# Side-chain swaps in a minibinder for a mycobacterial protein

The target is an alanine, arginine and proline rich protein from Mycobacteriaceae, or possibly one domain of it. Its binding site is mostly a β-sheet face, with a helical stretch alongside. The binder is a 69-residue miniprotein with four strands.

Target sequence: MAFADAALRRVLEVIDRRRPVTQLRPLITPALTDTVLGLSRVPQSAAARLRRVRLRMVDGDDGPAAEVFGTYTRGPRVRAIAARITQEGERWRIVALEIG

Starting binder: MKRVSSIPTNPPAGTLIYIYEIKGRLLVIIEDLKTGKKTAAEIINIYDPDDDNLKIISIEDAKRLLEED

In silico complex, binder last:
Amino acid sequence: MAFADAALRRVLEVIDRRRPVTQLRPLITPALTDTVLGLSRVPQSAAARLRRVRLRMVDGDDGPAAEVFGTYTRGPRVRAIAARITQEGERWRIVALEIG
Amino acid sequence: MKRVSSIPTNPPAGTLIYIYEIKGRLLVIIEDLKTGKKTAAEIINIYDPDDDNLKIISIEDAKRLLEED
């Protein structure tokens, strides 16, 4: 739970240009890092605020994984953020990500 | 029904994630391509940031939401 919450917050903060991408890069795959940077090129009208995270643990091919569902807001609108995270050794990493 | 996401998922990662907006709700589906298993969640009201606004739902309920659009 703690990793998923922290990682999703960093994703949103990088998109908002409120956090340097170097603080996200170790938590996410290189391809997704590039995708998040691409999203950060578009100015945002309001800061994203992560609201709720729910998580379902699953058995992954290479060990523990989780499916992560979250809500965040920009202004009055609730939006979705979702991910798959996998444990590689003692570290977790986002390997799939979608932001609505 | 309207898909509201724009991050392309990469099939070699083995997971697809879809986000749909349906009549003031959001539906999120995560599909594990290797097993074919799907998990779904609903955001009940896009203007209510309450903690109860996000719930994991059965895939049958998710399919009903998609058909009701």

All structures and binding effects here are computed and would need experiments to confirm them. Each mutant is compared with the parent sequence, the best binder up to that point. All swaps are in the binder.

## E21D/V28L/A41P

Binder Glu21 forms a salt bridge with target Arg77, while Val28 and Ala41 rest on target Phe69. After these swaps, the binder is predicted to hold on far more loosely than the parent. No reliable pose emerges. Proline lacks a backbone NH and may disrupt the third strand, though the other swaps could contribute.

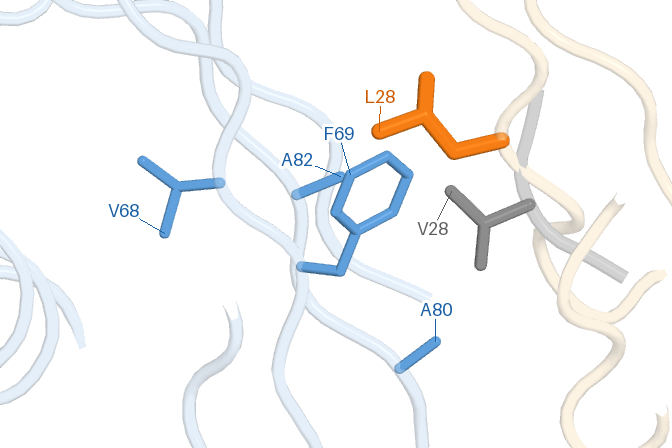
V28L near target Phe69 and Ala80, with the old side chain gray, the new one orange and target residues blue. Here and below, any dashes link polar atoms that lie close in one sampled model; the text follows the consensus of the predictions, so the two can differ.

## I17R/I43T/K55E

Binder Ile17 covers target Ala82, Ala83, Ala96, Leu97 and Glu98; Ile43 meets target Thr71, and Lys55 grazes target Arg54. The combination appears strongly unfavorable to predicted binding. Arg17 loses target Leu97, and Thr43 hardly reaches target Thr71. A charged side chain probably suits the alanine-rich patch poorly.

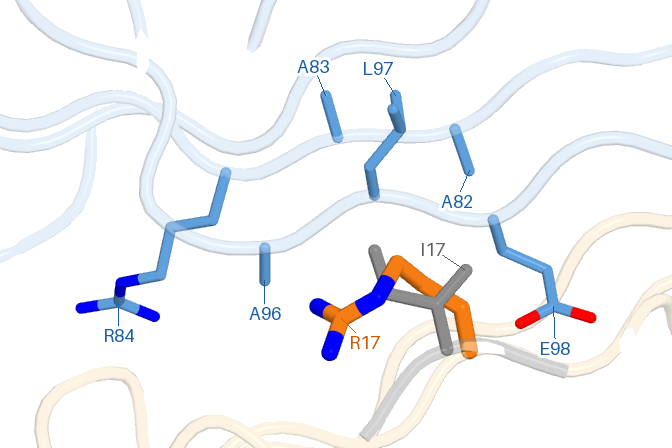
I17R beside target Ala82, Ala96, Leu97 and Glu98.

## V28A/A41G/L54Y

Binder Val28, Ala41 and Leu54 all touch target Phe69, and Leu54 also lies along target Arg52, Arg54, Gly70 and Thr71. Computed affinity falls sharply, and no dependable pose remains. Two swaps remove carbon around the target's aromatic ring, while tyrosine may be too bulky to replace the leucine.

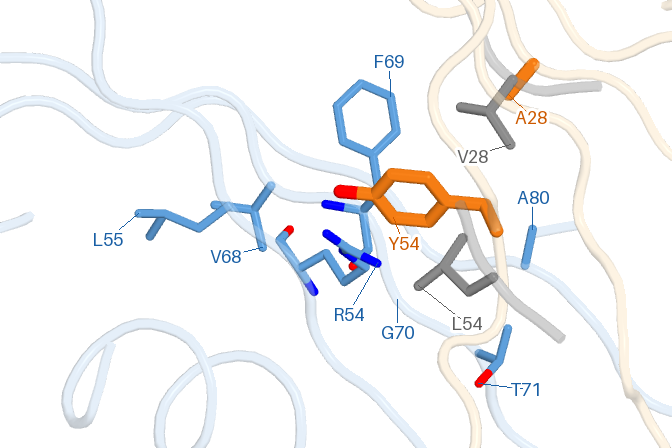
L54Y and V28A near target Arg54, Phe69 and Thr71, with the mutant laid onto the parent's pose.

## R3Q/A41G/I46F

Binder Arg3 pairs with target Glu98, Ala41 touches target Phe69, and Ile46 lies against target Arg77 while bonding to the backbone of target Val78. The modelled hold is looser than the parent's. Gln3 has no stable partner, Gly41 scarcely reaches the ring, and Phe46 loses the backbone bond. Each loss could matter.

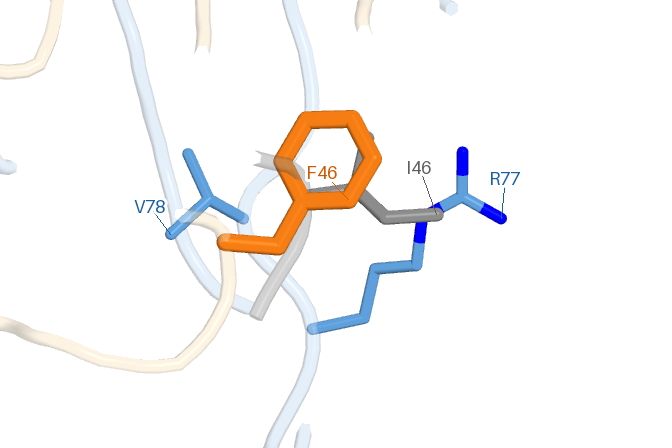
I46F beside target Arg77 and Val78.

## E21Q/V28I/T39S

Binder Glu21 pairs with target Arg77, Val28 touches target Phe69, and Thr39 meets that ring while hydrogen-bonding to target Glu67. Together these swaps seem favorable to predicted binding, and the mutant becomes the parent sequence.

Gln21 holds target Arg77 through a hydrogen bond. Ile28 reaches target Ala80 as well as Phe69, and Ser39 bonds to target Arg56 and Glu67. Isoleucine adds a carbon while keeping the β-branching that suits strands, so it plausibly fills space better, but no swap is tested alone.

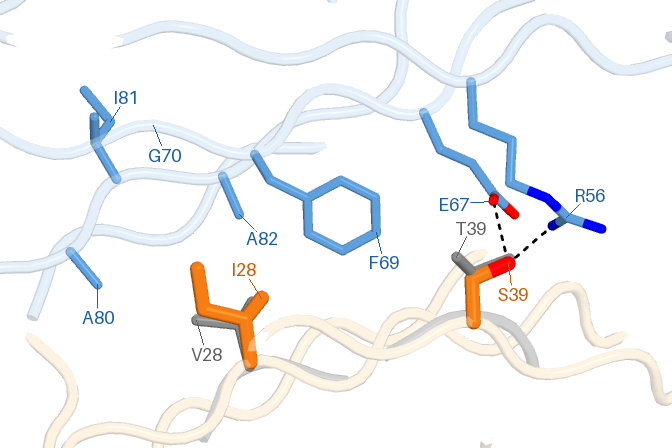
V28I and T39S with target Arg56, Glu67, Phe69 and Ala80.

## I7N/P8N/K34R

Binder Ile7 nestles among target Thr35, Leu97, Glu98 and Ile99; Pro8 skims target Thr35, and Lys34 pairs with target Asp61. Predicted affinity roughly matches that of the parent, which is retained. Asn7 gives up the packing but keeps a backbone hydrogen bond to target Glu98. Asn8 meets target Leu97, and Arg34 preserves the salt bridge, so gains may offset losses.

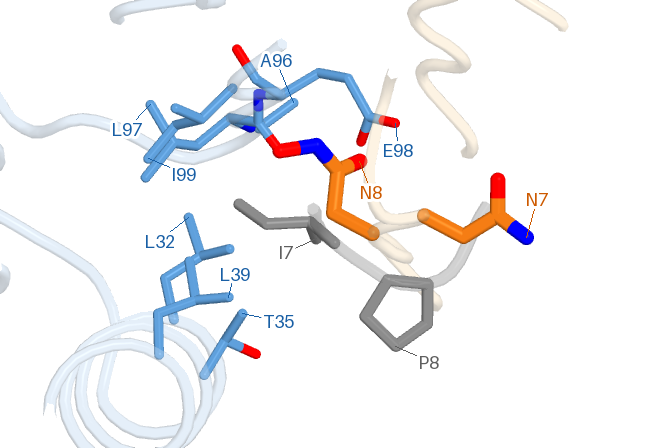
I7N and P8N near target Thr35, Leu97, Glu98 and Ile99.

## T15D/I30N/I56F

Binder Thr15 touches target Arg84 and Ala96, Ile30 touches target Glu67 and Phe69, and Ile56 touches target Arg54 and Phe69. The mutant is expected to bind more loosely. Asp15 gains a salt bridge to target Arg84 but sits near the like-charged target Glu67. Phe56 adds contact with target Arg56. Repulsion, and a polar Asn30 against the target's ring, may outweigh these gains.

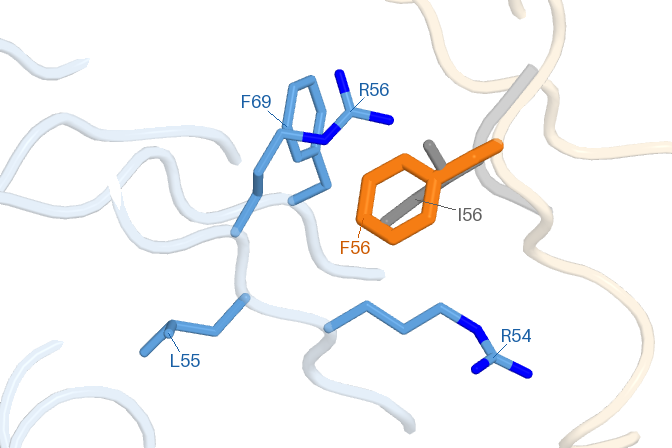
I56F beside target Arg54, Arg56 and Phe69.

## I17L/A40V/I56F

Binder Ile17 covers the patch around target Ala82 and Ala96, Ala40 grazes target Phe69, and Ile56 rests on that ring and target Arg54. In the model, this set is highly unfavorable to binding and yields no credible pose. Phe56 allowed a pose in the previous mutant, so suspicion falls on leucine's different branching or valine's added bulk.

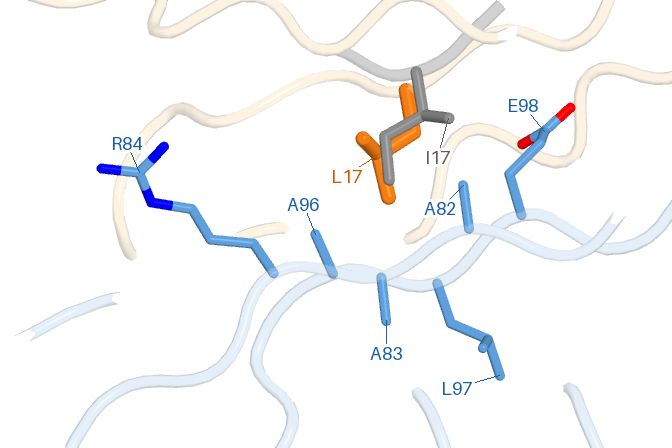
I17L near target Ala82, Ala83, Ala96 and Leu97.

## S6T/L26G/L54V

Binder Ser6 touches target Leu39 and hydrogen-bonds to the backbone of target Ile99. Leu26 lies on target Arg79, and Leu54 spans the surface from target Arg52 to Thr71. Predicted affinity drops steeply, with no trustworthy pose. Shortening both leucines probably removes important packing, and glycine may also loosen the second strand.

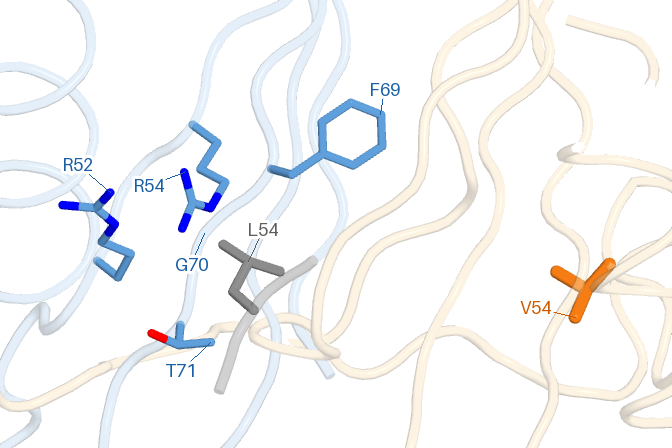
L54V near target Arg54, Phe69 and Thr71, with the mutant laid onto the parent's pose.

## A13S/K34P/A41L

Binder Ala13 brushes target Val95, Lys34 pairs with target Asp61, and Ala41 touches target Phe69. The computed grip weakens. Ser13 changes little, but Pro34 forfeits the salt bridge. Leu41 reaches target Arg54, while binder Leu54 loses its backbone bond to that residue and its packing on target Phe69 and Gly70. The larger side chain may crowd out its neighbor.

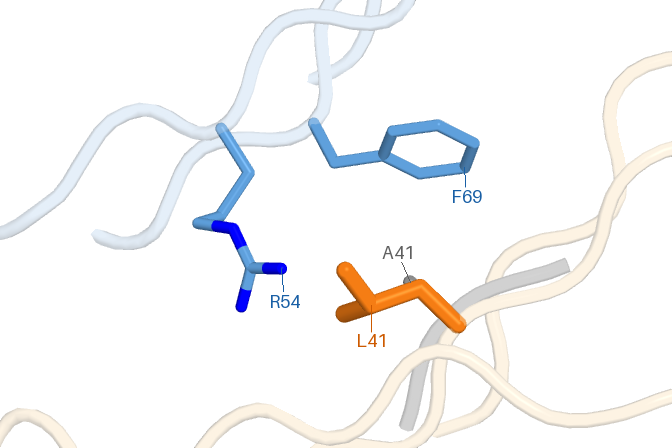
A41L beside target Arg54 and Phe69.

## A13W/I28L/I56M

Binder Ala13 lies at the edge of target Val95, while Ile28 and Ile56 flank target Phe69. These swaps appear unfavorable to predicted binding. Leu28 and Met56 keep their partners, but Trp13 finds no lasting contact, and binder Ser6 and Ile7 lose some interactions. The contacts do not single out a cause.

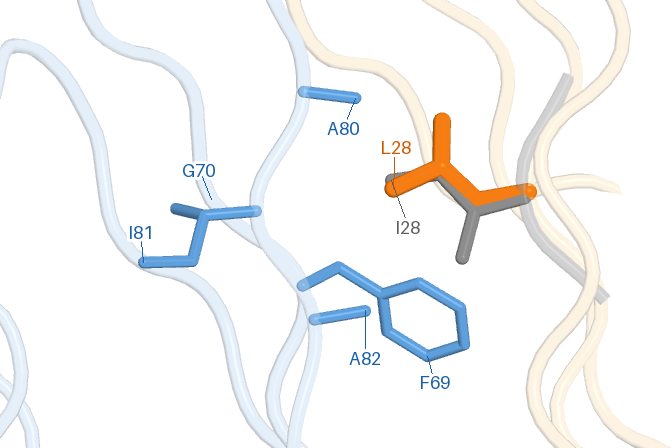
I28L beside target Phe69 and Ala80.

## S5E/L26T/I56R

Binder Ser5 hydrogen-bonds to target Glu98, Leu26 lies on target Arg79, and Ile56 meets target Arg54 and Phe69. Modelled affinity is greatly reduced. Glu5 loses the hydrogen bond, Thr26 leaves target Arg79, and binder Ser6 releases target Ile99. The new arginine sits close to the target's own Arg56, so repulsion probably adds to these losses.

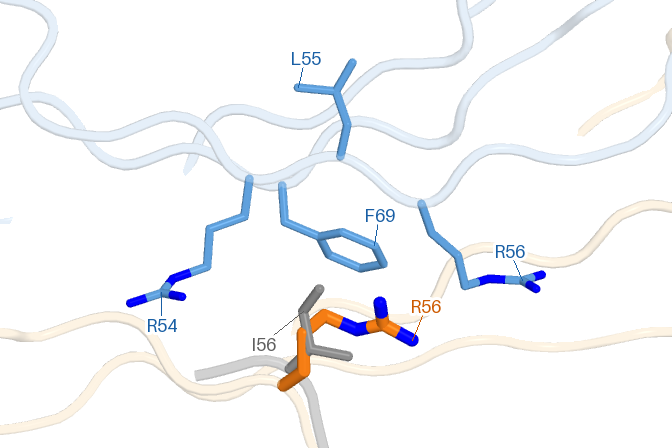
I56R near target Arg54, Arg56 and Phe69.

## S6R/A13S/P49T

Binder Ser6 contacts target Leu39 and Ile99. Ala13 only brushes target Val95, as Pro49 does target Arg51, Thr73 and Val78. The mutant is predicted to hold on more tightly and becomes the parent sequence.

Arg6 keeps the backbone bond to target Ile99 and adds packing and a hydrogen bond at target Gly100, despite the nearby positive charge of target Arg79. Ser13 meets target Ala96, binder Pro11 settles on target Ala31 and Leu32, and Thr49 stays peripheral. A better-seated N-terminal loop is a plausible explanation, although binder Ile7 loses some contacts.

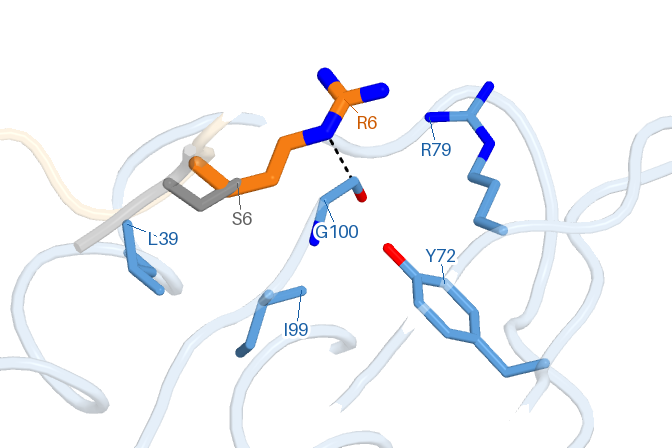
S6R near target Arg79, Ile99 and Gly100.

## R6S/I7V/D32N

Binder Arg6 holds target Ile99 and Gly100, Ile7 touches target Thr35, Leu97 and Glu98, and Asp32 pairs with target Arg84. The set seems unfavorable to computed binding. Ser6 bonds to target Glu98 instead, Val7 makes little contact, and neutral Asn32 loses the salt bridge. Both the shifted loop and the missing charge could contribute.

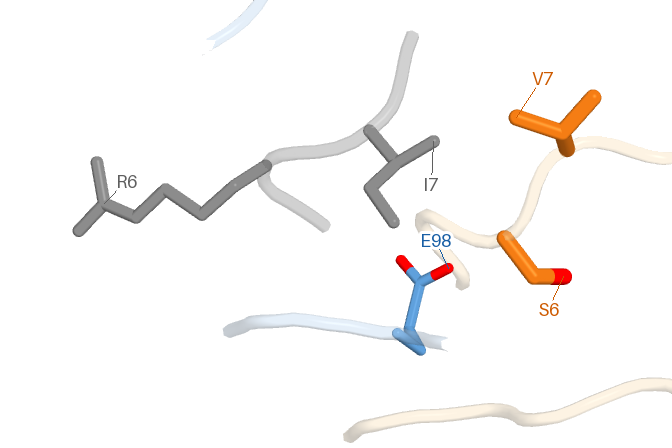
R6S and I7V near target Glu98, with the parent laid onto the mutant's pose.

## S5P/A40Q/I46T

Binder Ser5 bonds to target Glu98, Ala40 skims target Phe69, and Ile46 rests on target Arg77. Expected affinity is far below the parent's. Gln40 gains nothing, and Thr46 keeps the backbone bond to target Val78 but loses the packing. Pro5 has no steady contact and may reshape the loop, since binder Arg6 comes off target Ile99.

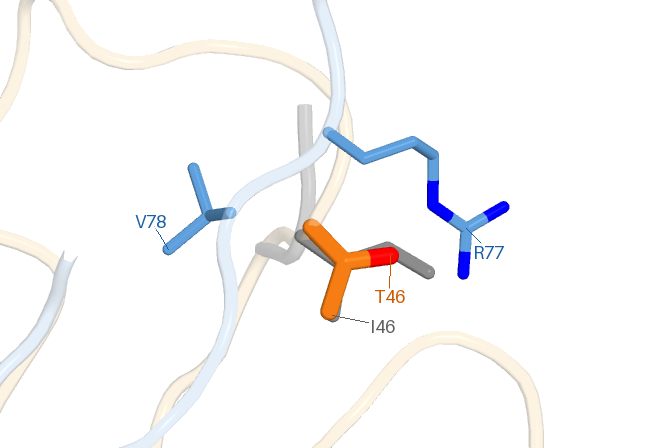
I46T beside target Arg77 and Val78.

## P8G/I28T/Y47N

Binder Pro8 grazes target Leu39, Ile28 spans target Phe69 and Ala80, and Tyr47 lies against target Arg77. The predicted hold is much looser. Thr28 no longer reaches target Ala80, Asn47 leaves target Arg77, and binder Arg6 loses target Ile99. Smaller polar side chains and a more flexible loop probably share the blame.

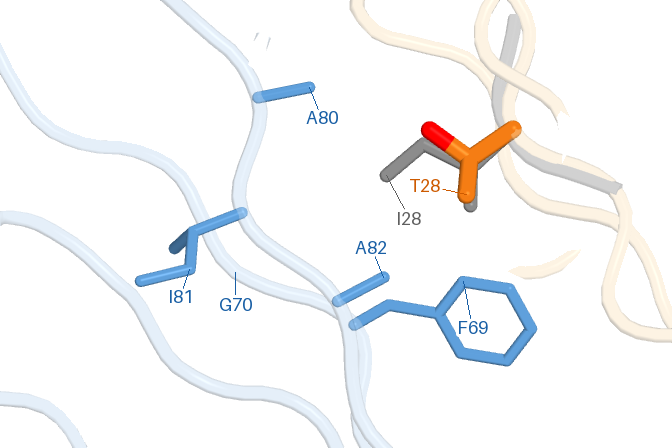
I28T beside target Phe69 and Ala80.

## S5L/R6A/I46T

Binder Ser5 bonds to target Glu98, Arg6 to target Ile99 and Gly100, and Ile46 packs against target Arg77. These swaps look unfavorable to modelled binding. Leu5 finds no stable partner, Ala6 merely rests on target Glu98, and binder Ile7 loses its packing. Thr46 again keeps only its backbone bond. Lost anchoring in both loops is a likely cause.

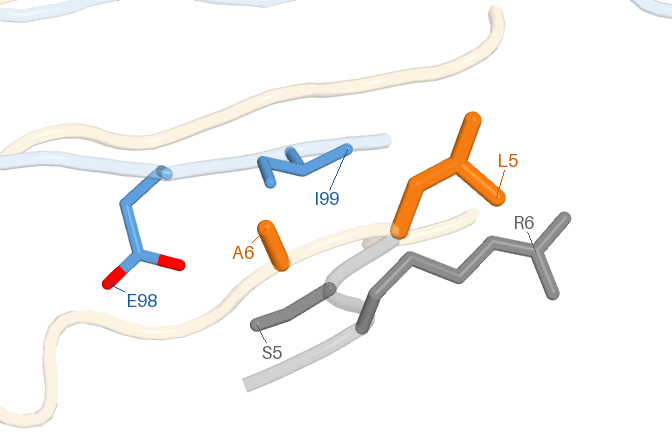
R6A and S5L near target Glu98 and Ile99, with the parent laid onto the mutant's pose.

## S13A/N45A/L54K

Binder Ser13 touches target Ala96, Asn45 brushes target Val78, and Leu54 lies among target Arg52, Arg54 and Phe69. Computed affinity declines sharply, leaving no convincing pose. Lysine brings a positive charge beside two target arginines, making it the likeliest cause.

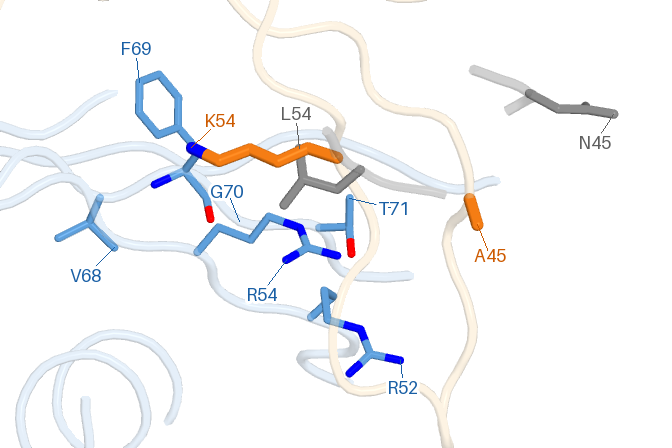
L54K and N45A with target Arg52, Arg54 and Phe69, the mutant laid onto the parent's pose.

## I28V/A40L/I46F

Binder Ile28 spans target Phe69 and Ala80, Ala40 grazes the same ring, and Ile46 contacts target Arg77 and Val78. The mutant is predicted to bind far more loosely and has no reliable pose. Val28 and Phe46 each allowed a pose earlier, which points to bulk at position 40 or to the combination.

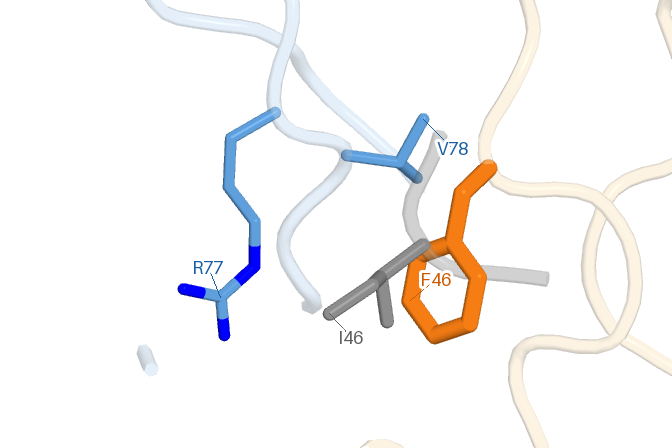
I46F near target Arg77 and Val78, with the mutant laid onto the parent's pose.

## The resulting binder

The best design carries S6R/A13S/E21Q/V28I/T39S/P49T. It is predicted to bind far better than the starting binder, with a confidently modelled interface.

Final binder: MKRVSRIPTNPPSGTLIYIYQIKGRLLIIIEDLKTGKKSAAEIINIYDTDDDNLKIISIEDAKRLLEED

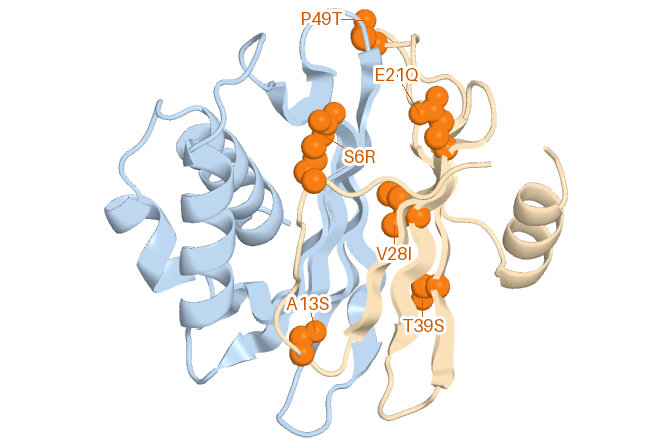
The final complex, with the target pale blue, the binder pale orange and side chains that differ from the start as orange spheres.

## What this target wants from a binder

Because swaps always come in threes, preferences at single positions are inferences. The predictions favor close aliphatic packing around target Phe69, supplied by binder Ile28, Ile30, Ala41, Leu54 and Ile56, with a small alanine at position 40. Binder Ile17 and Ile19 cover the neighboring alanine-rich surface. Leu26, Ile46 and Tyr47 lie against target Arg79 and Arg77, whose long side chains offer nonpolar surface as well as charge.

At the rim, the models favor an N-terminal loop in which Ser5 bonds to target Glu98 and Arg6 to the backbone of target Ile99 and Gly100. Binder Gln21 and Ser39 supply hydrogen bonds, while Asp32 and a basic residue at position 34 complement target Arg84 and Asp61.

The predictions argue against positive charge at binder positions 17, 54 and 56, proline or glycine in the contacting strands, extra bulk at 40 and 41, and shortening the leucines at 26 and 54.